Side chain substitutions in a minibinder against a bacterial four helix bundle protein

The starting design was an 85-residue helical minibinder that lay across a bacterial four helix bundle protein, touching its N-terminus, its middle and its C-terminal helix. All structures and outcomes described here were predicted computationally, and none has been tested by experiment.

Target sequence: MGVQEKAKAFGIQTAKYYLQLKEKKYFDIASQFFRSGTSIGANLAEAQRAPSKKDFIHKLTLALKEAEETRYWLDILQEGFGEEVEDLRASCEELIKILVIIIKNTKKNISP

Starting binder sequence: MMTDLEEVKKLMKSMKKLAKEIMDLQRKGKDPKKIEELKKEVSPKLKKVFAIWSKHADDDEFIEEIDDDDGYFIFFLQALLTIPV

Predicted structure:
Amino acid sequence: MGVQEKAKAFGIQTAKYYLQLKEKKYFDIASQFFRSGTSIGANLAEAQRAPSKKDFIHKLTLALKEAEETRYWLDILQEGFGEEVEDLRASCEELIKILVIIIKNTKKNISP
Amino acid sequence: MMTDLEEVKKLMKSMKKLAKEIMDLQRKGKDPKKIEELKKEVSPKLKKVFAIWSKHADDDEFIEEIDDDDGYFIFFLQALLTIPV
Repeated sequence: MGVQEKAKAFGIQTAKYYLQLKEKKYFDIASQFFRSGTSIGANLAEAQRAPSKKDFIHKLTLALKEAEETRYWLDILQEGFGEEVEDLRASCEELIKILVIIIKNTKKNISP
Repeated sequence: MMTDLEEVKKLMKSMKKLAKEIMDLQRKGKDPKKIEELKKEVSPKLKKVFAIWSKHADDDEFIEEIDDDDGYFIFFLQALLTIPV
């Protein structure tokens, strides 16, 4: 499973958990979590069509920022709401780690 | 971390060879069963690379030793694995 498929799977998990949060009436945080969690894969899909490595890195950086925001919402859900999000948080963290490496490695090949 | 780095380099070399073989067979329109077998060989190797990379994501010295364009290759490997035969 490549990074794009991992991000898609995470987006599906995000959407399913979003519905559960709505049942609990956590509307505002659910909306924020849904937007950021599903945006990771969307940015990676755009990166697949990037016209240059510079644009590719830009799209991956946007995906990384969305993943970091999603991790923040998951931390709030866990620490502030008592939600059991260990599996989702682990999946999000894996995406962050993989994206960091891809971005850093690809930047080595872009001279000024 | 020489063992993890050596392991990743071996896995990357193997996957690049498999990817070239898959692309060659696809371009020639040949042997779809062989293409699917080769794709199945890639999946566990890719999973192992991600596990090792995730373990070292905060290790700048490890990341510096990853070969040029390996991150780019890993990202676009997904397209190769999903192309129909």

From the binder's fourth helix, F75 reached in among target residues V3, Q4, L44, A47, Q48, F56 and L60, flanked by the binder's Y72 and F76. The binder's W53, A57 and I63 gathered around target I101. Binder residues 60 to 71, an acidic stretch that included the loop between the third and fourth helices, made salt bridges and hydrogen bonds with target K53, K104, N105, K108 and N109. Each variant carried one substitution in the binder and was compared with the baseline, meaning the best design up to that point.

The first variant, I66E in the loop, ranked far worse than the starting design. I66 had made a backbone hydrogen bond to target K108, and the variant had no reliable placement on the target. Glutamate has the same backbone, so that bond alone does not explain the result. Another negative charge may have disturbed an already acidic loop.

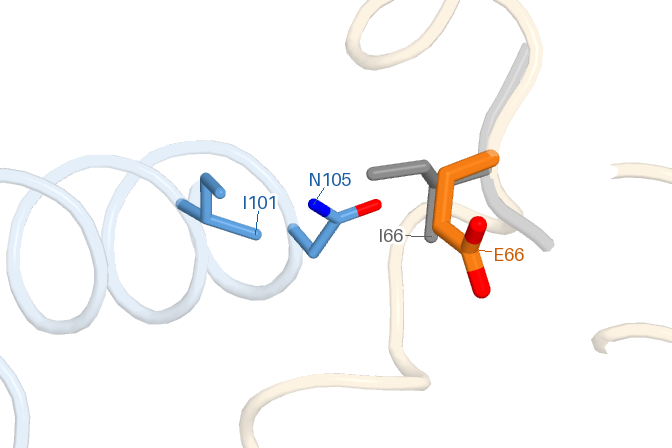
I66E near target I101 and N105, with the old side chain in gray, the new one in orange and target residues in blue. Each close-up shows one of several predicted models, with close polar atoms joined by dashes; a bond that most other predictions lack is treated as absent in the text.

I66R put a positive charge at the same position and also ranked far worse. Again the binder could not be placed with confidence. Since both charges fared badly, a plausible inference is that the branched, hydrophobic isoleucine helped shape the loop so that its backbone could meet target K108.

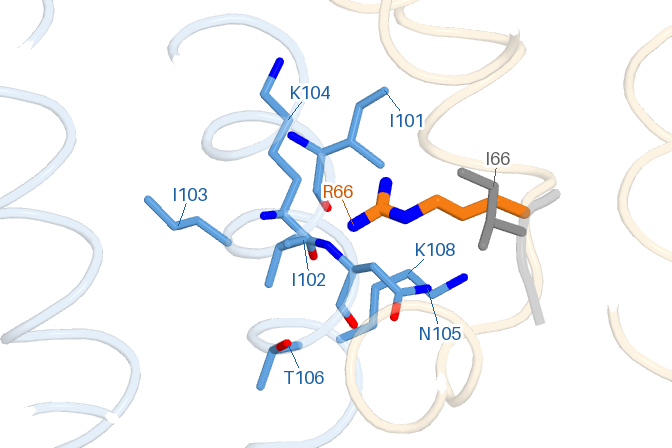
I66R laid onto the baseline pose, beside target I101, K104, N105 and K108.

Further along the loop, D69Y ranked far worse. The aspartate had formed a salt bridge with target K53 and a hydrogen bond with target N109. Tyrosine removed the charge and added a large ring, but the predicted complex was too uncertain to show which change mattered.

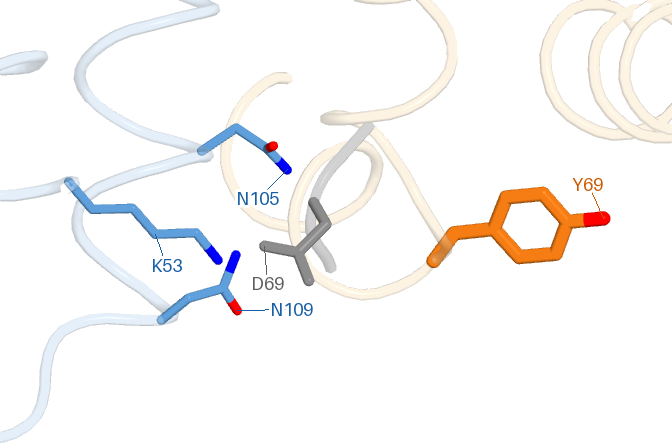
D69Y superimposed on the baseline pose, with target K53, N105 and N109.

G71Y, near the beginning of the fourth helix, gave a far worse ranking. The glycine backbone had hydrogen bonded to target N105, whereas the variant had no dependable binding arrangement. Glycine allows helices to approach closely, and there was probably no room for an aromatic ring.

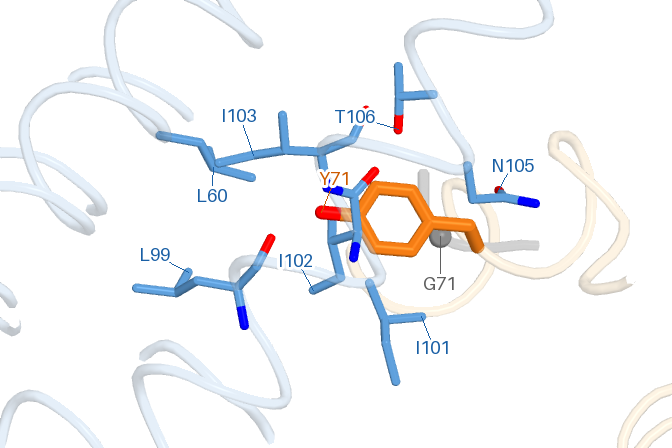
G71Y laid onto the baseline pose, among target L60, I102, N105 and T106.

In the second helix, F50Y ranked worse. Phenylalanine had rested against target G2, V3, K6 and I98, of which tyrosine kept G2 and I98. A new hydrogen bond from binder Q78 to target E5 did not make up the difference. The added hydroxyl may have been awkward to accommodate on this largely nonpolar patch.

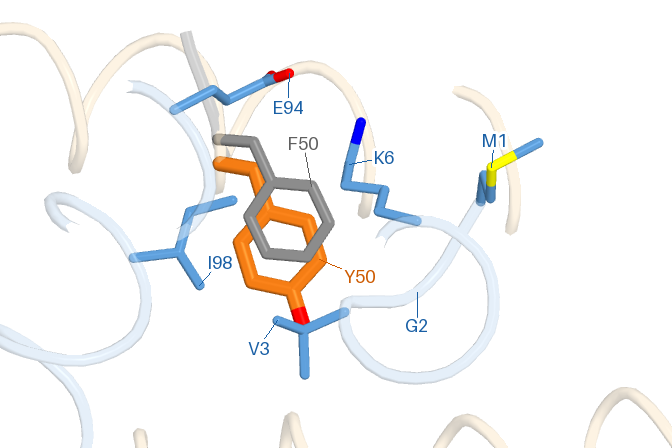
F50Y with target G2, V3, K6 and I98.

The loop variant D68Y ranked far worse. D68 had made a salt bridge with target K108 and lain against N109, and no trustworthy contacts could be assigned to its replacement. Loss of the charge pair is a reasonable explanation, although the bulk of tyrosine could also have contributed.

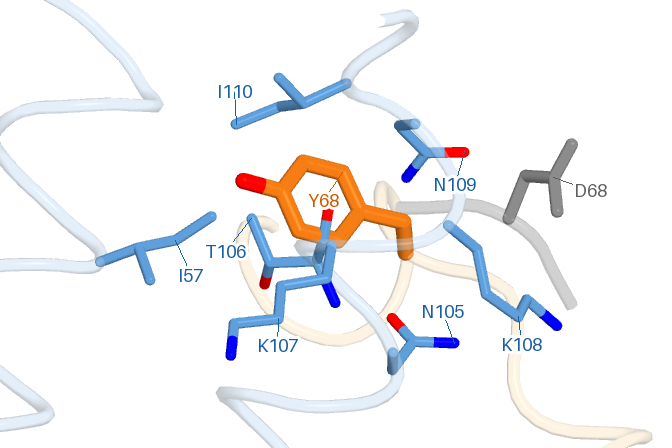
D68Y superimposed on the baseline pose, near target N105, K108 and N109.

With D69T, the design again ranked far worse, and its position on the target was uncertain. Threonine is close to aspartate in size and can form hydrogen bonds, but it cannot make a salt bridge with target K53. This suggested that the starting design depended on the aspartate itself, and that bulk was not the only difficulty with tyrosine here.

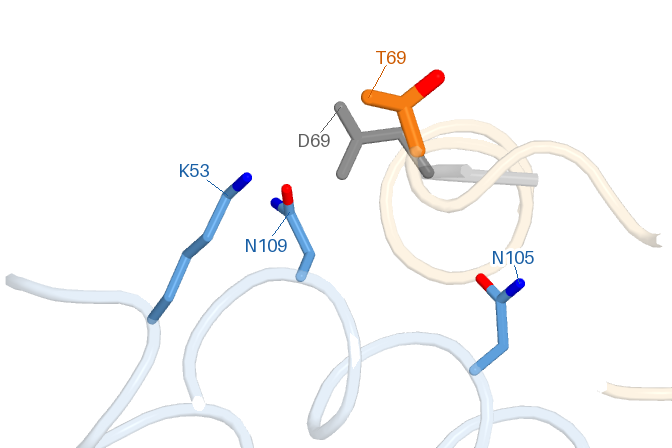
D69T beside target K53, N105 and N109.

F75A, in the fourth helix, ranked far worse. The phenylalanine ring had occupied a pocket lined in part by target V3, L44, A47, F56 and L60, and without it no convincing complex emerged. Alanine's methyl group would leave most of that space empty, so the ring probably served as a hydrophobic anchor.

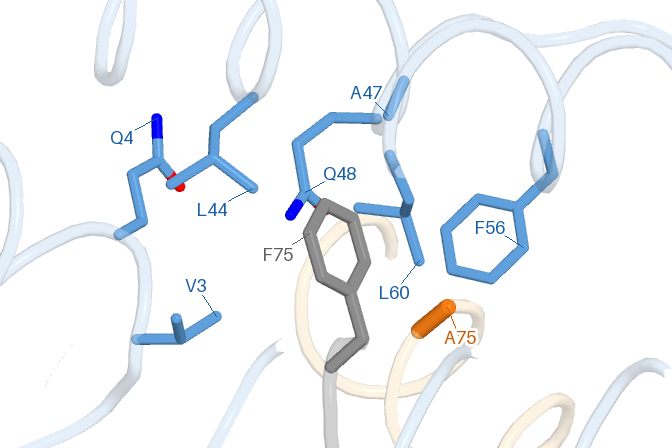
F75A among target V3, Q4, L44, A47, Q48, F56 and L60.

The substitution F50N made the ranking far worse. A small polar amide replaced the ring that had covered target G2, V3, K6 and I98, and the binder's placement became unreliable. Taken with the tyrosine result, this pointed to a preference for a nonpolar side chain at binder position 50.

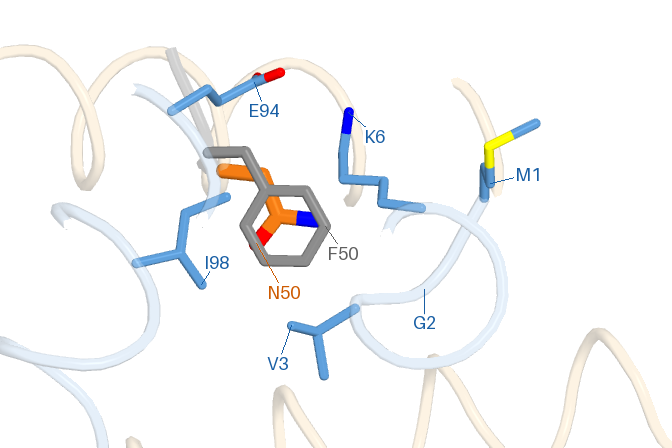
F50N laid onto the baseline pose, with target G2, V3, K6 and I98.

In the third helix, I63Y ranked far worse. Isoleucine had nestled against target I101 and K104, whose long side chain offers a hydrocarbon surface below its charged tip. Tyrosine may have been too long for this space, though the variant's structure was too uncertain to confirm it.

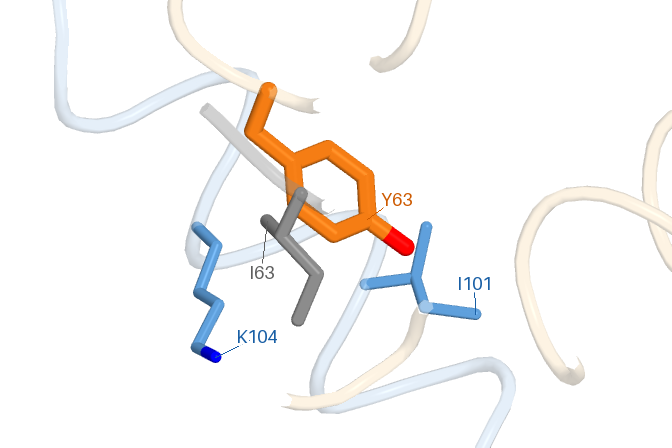
I63Y next to target I101 and K104.

Q78E, in the fourth helix, ranked better and became the new baseline. Glutamine had simply leaned on target Q4 and E5. Glutamate lay against G2 and Q4 and hydrogen bonded to the backbone of V3, Q4 and E5, which begin a target helix. The first turn of a helix has unpaired backbone NH groups and a partial positive charge, making it a natural site for a carboxylate. These bonds apparently outweighed both the nearby negative charge of target E5 and the loss of contact between binder F50 and target V3.

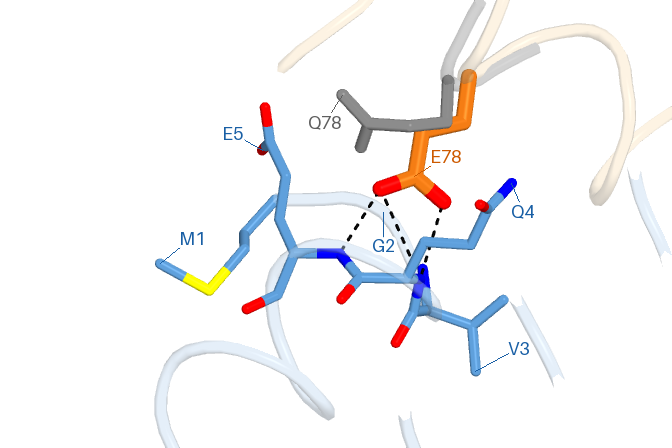
Q78E with target M1, G2, V3, Q4 and E5.

D69T was then made in the baseline carrying Q78E, where it ranked about the same, and it was not kept. Threonine gave up the salt bridge to target K53 and the hydrogen bond to N109, only grazing N105 and N109. Elsewhere, binder A57 met target I101, binder I66 met target N105, and binder I63 gained a backbone hydrogen bond to target K108. The same substitution had been very damaging before Q78E, so the new glutamate may have secured the complex enough to make the salt bridge dispensable. The cost of a substitution can depend on the rest of the interface.

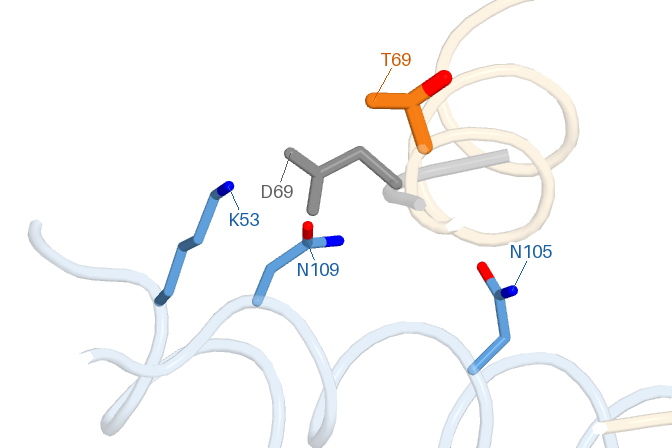
D69T in the design carrying Q78E, near target K53, N105 and N109.

E78L ranked far worse than the baseline. Leucine still touched target G2, Q4 and E5, and binder L46 picked up a contact with target M1, but the hydrogen bonds to the target backbone were gone. This supported the view that glutamate's value lay in capping the helix, which a hydrocarbon side chain cannot do.

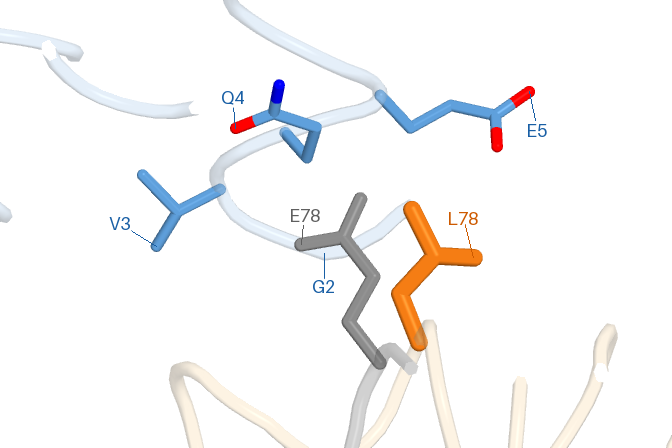
E78L beside target G2, V3, Q4 and E5.

Also in the fourth helix, F76D ranked worse. The ring had lain across target Q48 and F56, whereas aspartate only brushed Q48. The neighboring binder F75 exchanged its contact with target A47 for one with I102, and binder A57 gained contact with target I101. A short, charged side chain was probably a poor cover for the target's aromatic F56.

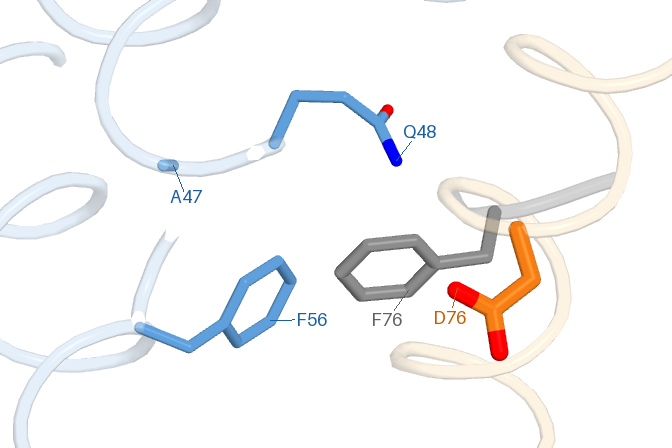
F76D with target A47, Q48 and F56.

G71A left the ranking essentially unchanged and was not carried forward. Alanine preserved the backbone hydrogen bond to target N105 and fitted against I102 and N105. Binder F50 traded target K6 for V3, binder F75 gained a backbone hydrogen bond to target Q4, and binder A79 reached target Q48. The site thus seemed to have room for a methyl group, though not for tyrosine, and the added contacts brought no clear benefit.

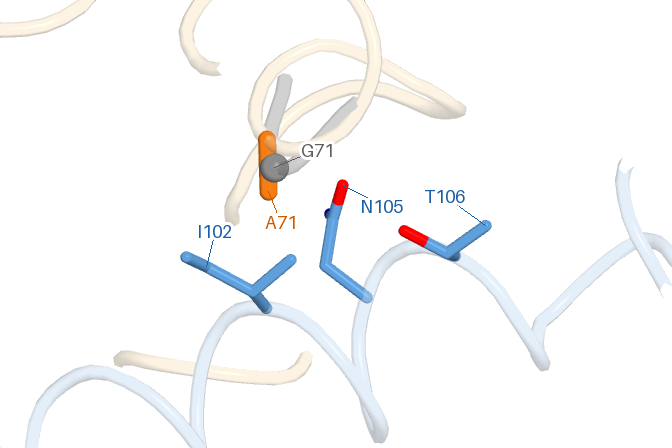
G71A next to target I102, N105 and T106.

F50L ranked better and joined Q78E in the baseline. Leucine kept the contacts with target G2 and I98 and lost the one with K6, while binder L46 came against target G2 and binder A57 against target I101. Tyrosine had touched the same target residues as leucine and ranked worse, albeit before Q78E, so the contacts at this position do not explain the gain. A smaller side chain that remained fully nonpolar may have let the second helix settle more comfortably.

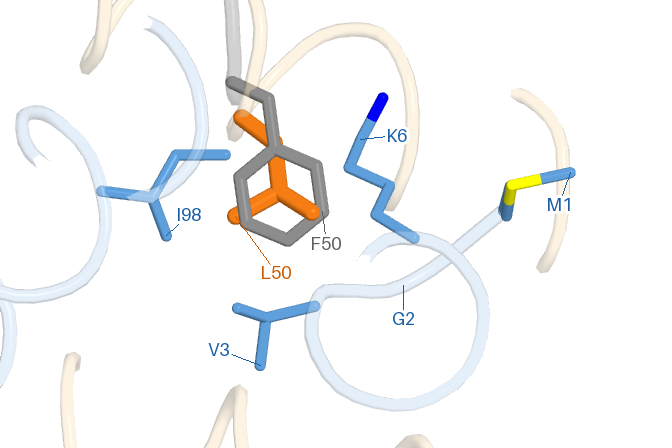
F50L with target G2, V3, K6 and I98.

In the loop, D67S ranked worse. Aspartate and serine made the same backbone hydrogen bond to target N105, so the contacts offered no explanation. The aspartate may have supported the loop's shape or added to its attraction to the target's lysine-rich helix.

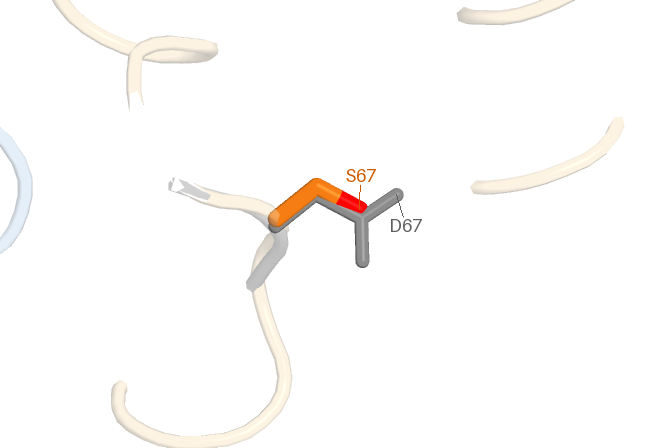
D67S, with no target residue close enough to be drawn.

S54A, in the second helix, ranked about level with the baseline and was not adopted. In this background, serine and alanine alike made only glancing contact with target E94, K97, I98 and I101. The hydroxyl appeared to contribute little to the interface.

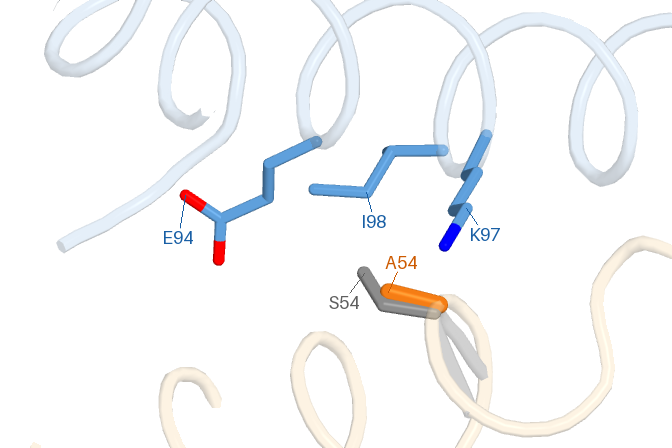
S54A near target E94, K97 and I98.

The best design overall carried Q78E and F50L. It ranked far better than the starting design, and its interface was predicted with confidence.

Final binder sequence: MMTDLEEVKKLMKSMKKLAKEIMDLQRKGKDPKKIEELKKEVSPKLKKVLAIWSKHADDDEFIEEIDDDDGYFIFFLEALLTIPV

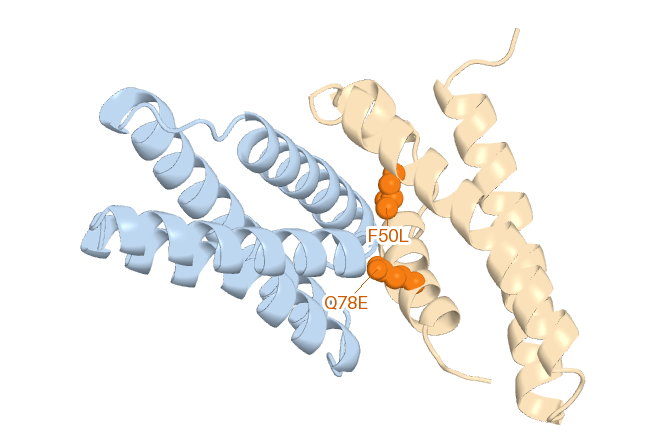
The whole final complex, with the target in pale blue, the binder in pale orange and the substituted side chains L50 and E78 as orange spheres.

Against this target, the predictions favored a binder with a hydrophobic anchor and a helix cap side by side: phenylalanine at position 75 in the pocket around target L44, F56 and L60, and glutamate at 78 on the backbone of target V3 to E5. They also favored keeping phenylalanine at binder position 76 over target F56, with medium-sized nonpolar side chains along the target's C-terminal helix, namely leucine at 50 against target I98 and isoleucine at 63 against target I101.

In the binder's loop, the predictions favored isoleucine at 66 and aspartates at 67 and 68, the latter paired with target K108. Aspartate at 69, paired with target K53, could give way to threonine once E78 was present. Binder position 71 accepted glycine or alanine, and 54 accepted serine or alanine. The changes to avoid, by these predictions, were tyrosine at 63, 68, 69 or 71, either charge at 66, a polar group at 50, serine at 67, loss of the ring at 75 or 76, and a side chain at 78 unable to accept hydrogen bonds.